A protein surface that mixes hydrocarbon, polar and charged groups poses a chemical problem: a binder must cover the nonpolar parts while compensating the polar ones for the water they lose. The site considered here, on the D-aminoacyl-tRNA deacylase of Heliobacterium modesticaldum, spreads such a mixture over strands, loops and a helical segment.

The target sequence is: MRALIQRVLRGRVTVEGSEVGAIGPGLVVLVGAGQGDGEADARYVAEKIAHLRIFEDEQGKMNRSVSDVGGEVLVVSQFTLYGDCRKGRRPSFTQAAPPDEARRLVEAVVAELRKFGLTVATGQFQAHMVVEIINDGPVTLMVEGRGGES

The starting 64-residue minibinder is: SNRETTRLEINPNGAIKVIILYLDGDKWIVLLYVVDEDGRVVGAKKTVFDTEREAMREVNRILQ

All structures and binding outcomes described here come from computation rather than experiment. Each design mutates the reference, the best binder so far, and is compared with it.

Under p.Asn13Val/p.Gly14Asn, the interface is predicted to become much weaker. In the reference, loop residue Asn13 grazes target Phe79, and Gly14, on the second strand, lies lightly against target Gln78, Phe79 and Thr80. The variant has no reliable pose. Replacing glycine may crowd this turn, but neither mutation is isolated.

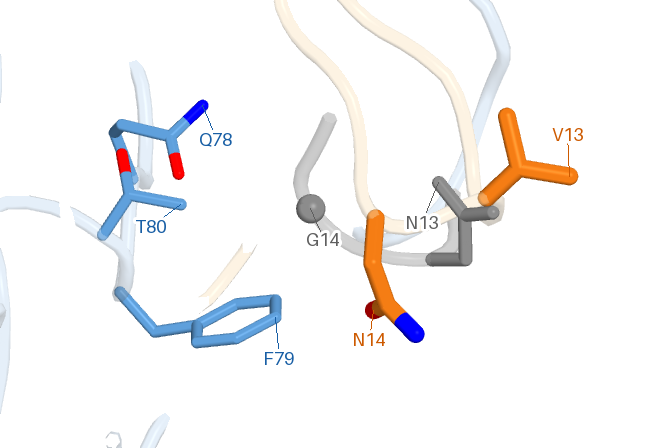
Mutations p.Asn13Val/p.Gly14Asn on the reference pose, with old side chains gray, new ones orange, and target Gln78, Phe79 and Thr80 blue. These views use one predicted model apiece and draw its polar contacts as dashes; some don't hold up in repeat predictions, and the text doesn't count them.

We turn to p.Asn13Trp, which greatly hurts predicted binding. The light contact with target Phe79 gives way to a complex that cannot be modelled confidently, suggesting that the binder loop accommodates a bulky indole poorly.

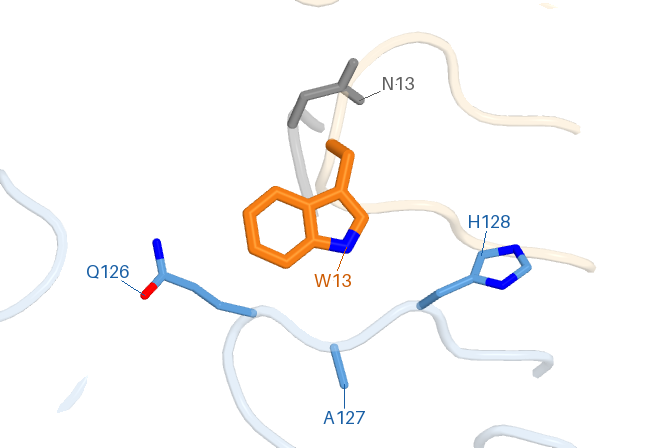
Mutation p.Asn13Trp on the reference pose, with target Gln126, Ala127 and His128.

For the p.Arg7Pro variant, computed binding deteriorates sharply. Arg7, on the binder's first strand, lies against target Glu132 and forms a salt bridge with it; the variant cannot be placed reliably. Proline lacks an amide hydrogen and restricts the backbone, so it probably distorts a strand that pairs with the target.

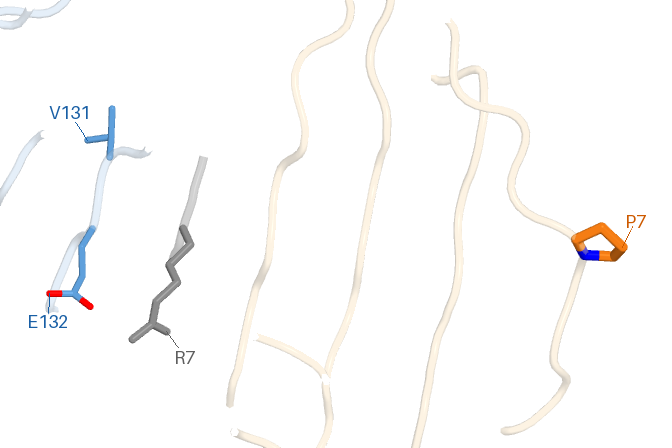
Mutation p.Arg7Pro on the reference pose, with target Val131 and Glu132.

The outcome of p.Arg7Tyr is a large predicted gain in binding. Tyrosine still rests against target Glu132, exchanging the salt bridge for a hydrogen bond. Its ring may offer a firmer surface than flexible arginine while retaining a polar partner for the carboxylate. This design becomes the reference.

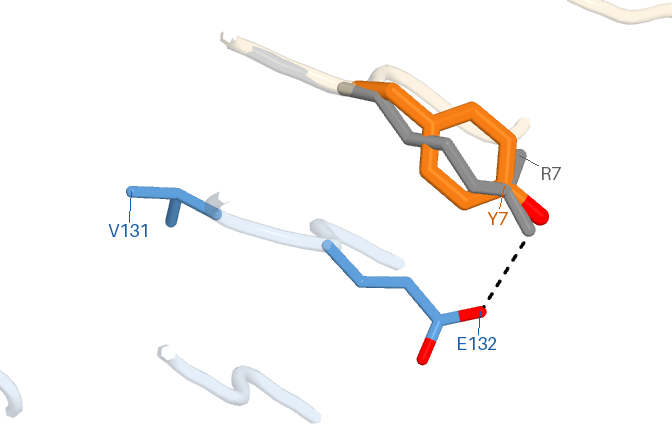
Mutation p.Arg7Tyr beside target Val131 and Glu132.

Consider p.Asp38Tyr, which leaves modelled binding about the same. Binder loop residue Asp38 only brushes target Thr80 and Gly83, whereas tyrosine settles against target Pro91 and Phe93. The added packing brings no evident benefit, and Asp38 is kept.

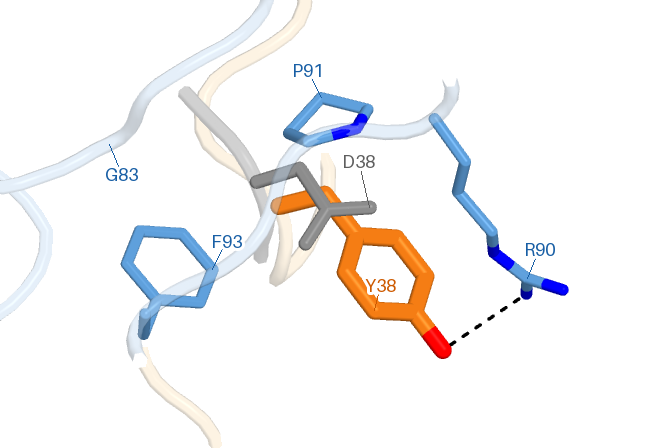
Mutation p.Asp38Tyr with target Gly83, Arg90, Pro91 and Phe93.

Under p.Glu4Tyr/p.Leu8Pro, the interface is expected to weaken greatly. First-strand residues Glu4 and Leu8 make backbone hydrogen bonds with target Asn135 and Val131 respectively, and the leucine sits among target Leu30, Val131 and Ile133. No dependable pose remains. Proline plausibly disrupts both pairing and packing, although the tyrosine may contribute.

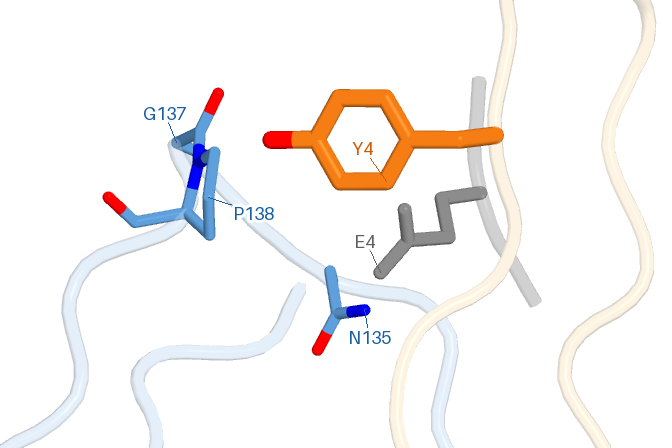
Mutation p.Glu4Tyr on the reference pose, with target Asn135, Gly137 and Pro138.

We next examine p.Ile10Ser, which hurts predicted binding. Serine preserves this first-strand position's backbone pairing and packing with target Met129, and adds a hydrogen bond to target Gln78. However, binder Leu8, Gly14 and Ile16 lose contacts with target Ile133, Thr80 and Gln78 respectively. Isoleucine's nonpolar bulk may help seat the surrounding interface.

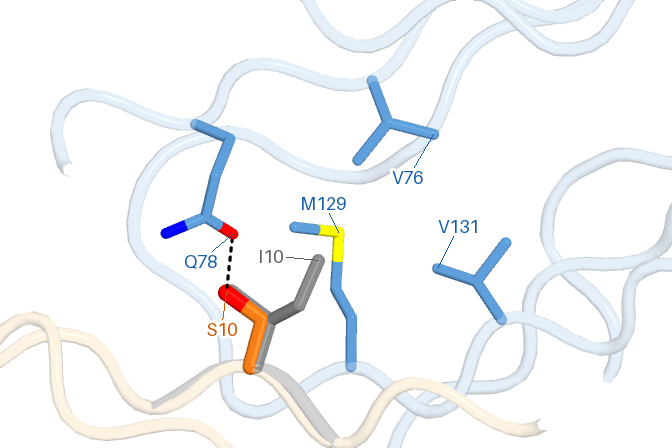
Mutation p.Ile10Ser among target Val76, Gln78, Met129 and Val131.

For the p.Glu9Trp variant, binding is predicted to deteriorate. Both side chains reach from the first strand to lie against target His128, but only glutamate hydrogen-bonds to it. Losing that bond apparently outweighs new packing between binder Asn11 and the same histidine.

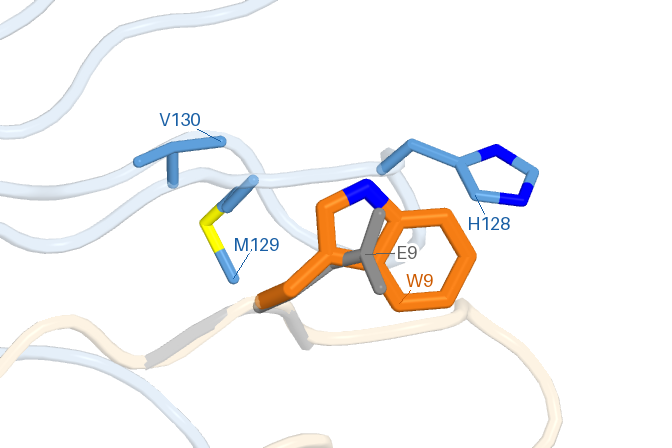
Mutation p.Glu9Trp beside target His128, Met129 and Val130.

The outcome of p.Ile10Trp/p.Leu63Ile is a large loss of computed binding. In the reference, Ile10 contacts target Met129 and the helical Leu63 rests on target Val130; the variant yields no trustworthy pose. Tryptophan may be too large for position 10, but its effect cannot be separated from the helix mutation.

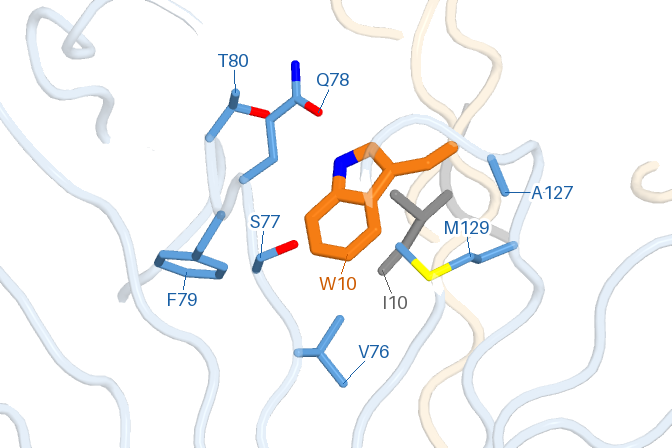
Mutation p.Ile10Trp with target residues including Val76, Gln78 and Met129.

Consider p.Asn11Ser, which has little effect on predicted binding. At this end of the first strand, asparagine and serine alike scarcely reach target Ala127 and His128, so there seems little to lose. The reference stands.

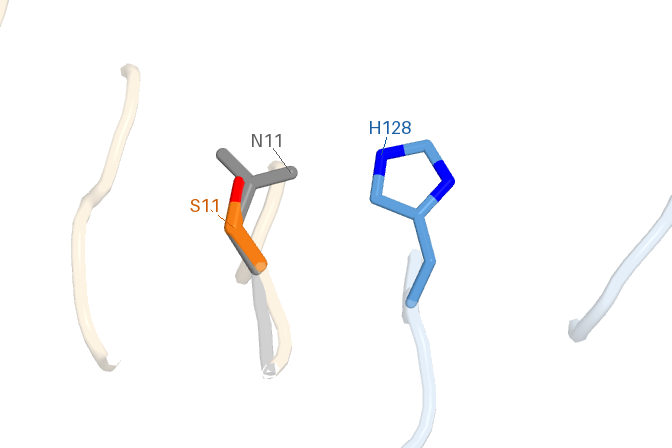
Mutation p.Asn11Ser beside target His128.

Under p.Asn11Phe/p.Ile16Met, the modelled interface becomes stronger. Phenylalanine lies against target His128, which asparagine only skimmed, and methionine maintains the second strand's packing with target Gln78. Binder Thr6 also gains contact with target Ile133, and binder Gly14 a backbone hydrogen bond to target Gln78. Aromatic packing and methionine's flexibility could each contribute, and both mutations are carried forward.

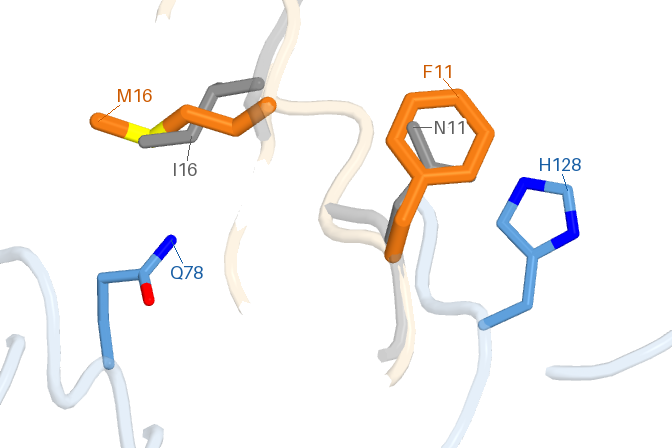
Mutations p.Asn11Phe/p.Ile16Met with target Gln78 and His128.

We turn to p.Val41Ile, which leaves predicted binding essentially unchanged. Valine in this binder loop touches target Cys85, whereas the larger isoleucine holds no persistent contact, suggesting that the interaction contributes little. Val41 stays.

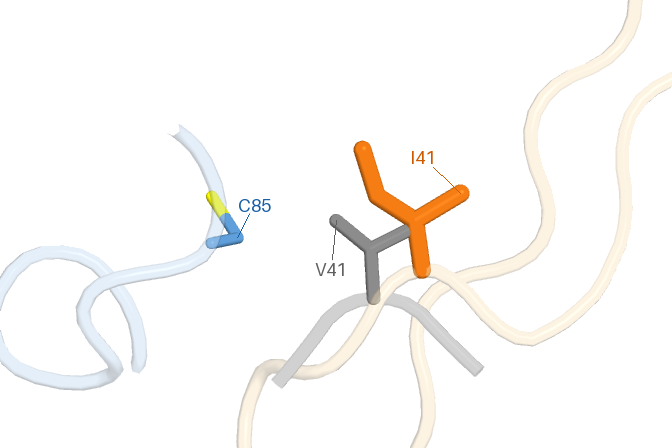
Mutation p.Val41Ile with target Cys85.

For the p.Asn13Asp variant, computed binding persists at about the same level. Aspartate, like asparagine, just grazes target Phe79. Set beside the tryptophan result, this suggests that a small polar residue suits the binder loop, charged or not. The mutation is not retained.

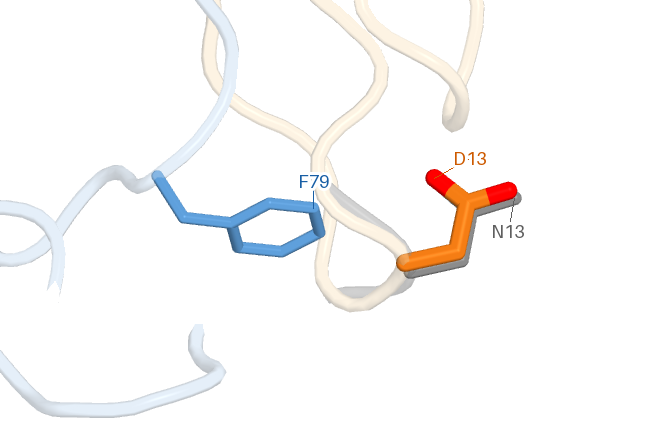
Mutation p.Asn13Asp beside target Phe79.

The outcome of p.Glu4Gln/p.Leu8Ile is no real change in predicted binding. Both first-strand positions keep their backbone pairing. Glutamine adds contact with target Pro138, while isoleucine retains packing with target Leu30 and Ile133 but not Val131. Binder Thr6 gains a hydrogen bond to target Asn135, and binder Tyr7 loses its bond to target Glu132. These shifts may cancel, and the reference remains.

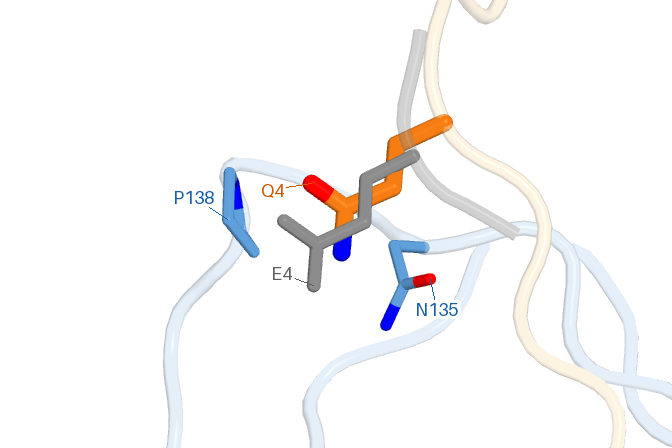
Mutation p.Glu4Gln with target Asn135 and Pro138.

Consider p.Ile10Glu, which is expected to worsen binding severely. Like serine, glutamate hydrogen-bonds to target Gln78 and preserves backbone pairing with target Met129, but it forfeits the packing on that methionine. Binder Gly14 loses its bonds to target Gln78 and Thr80, and binder Leu8 its contact with target Ile133, although binder Glu9 now meets target Val130. Desolvating a carboxylate in these partly nonpolar surroundings is probably costly.

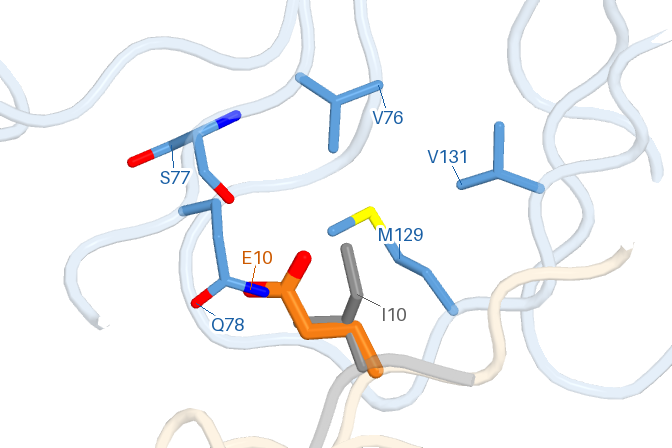
Mutation p.Ile10Glu among target Val76, Ser77, Gln78, Met129 and Val131.

Under p.Leu31Glu, the interface is predicted to become stronger. Leu31, on the binder's third strand, has no lasting target contact, whereas glutamate forms a salt bridge with target Arg86. Binder Leu8 gains packing with target Tyr82, and binder Met16 with target Thr80 and Leu81, while binder Glu4 loses packing with target Asn135. Here the carboxylate finds a complementary charge, which plausibly explains the gain, and it is kept.

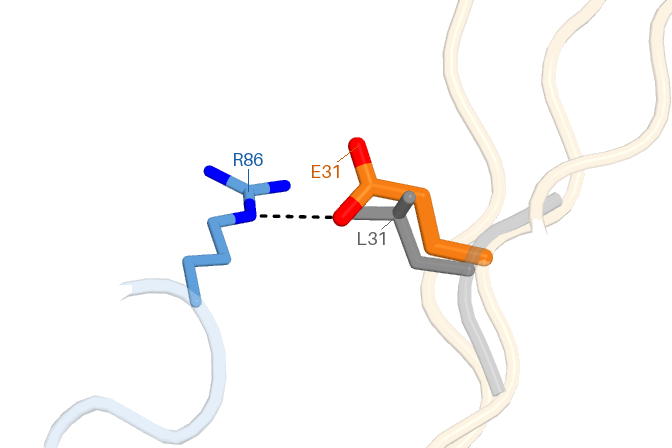
Mutation p.Leu31Glu beside target Arg86.

The best design overall carries p.Arg7Tyr/p.Asn11Phe/p.Ile16Met/p.Leu31Glu. Its interface is confidently modelled, and it is predicted to bind far better than the starting binder.

Its sequence is: SNRETTYLEIFPNGAMKVIILYLDGDKWIVELYVVDEDGRVVGAKKTVFDTEREAMREVNRILQ

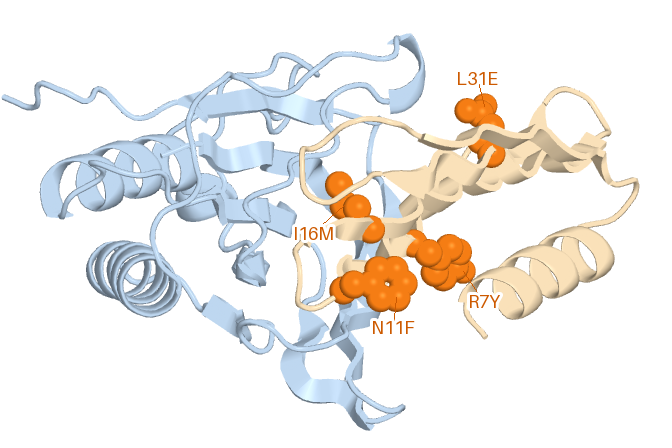
The final complex, with the target pale blue, the binder pale orange and side chains that differ from the start as orange spheres.

The predictions favor a binder whose first strand pairs, through positions 4, 6, 8 and 10, with the backbone of target Asn135, Ile133, Val131 and Met129. Along that strand they prefer medium-sized aliphatic side chains at positions 8 and 10, tyrosine at 7 against target Glu132, and a hydrogen-bonding glutamate at 9 beside target His128. Binder Phe11 and Met16 are favored as a pair, covering target His128 and the stretch from Gln78 to Tyr82, as is an acidic residue at 31 facing target Arg86.

The same predictions disfavor proline in the pairing strand, serine or glutamate at position 10, and tryptophan at 9 or 13. Tryptophan at 10 and replacement of binder Gly14 are suspect, although neither is tested alone. An extra contact, such as that made by tyrosine at 38, does not by itself ensure better predicted binding.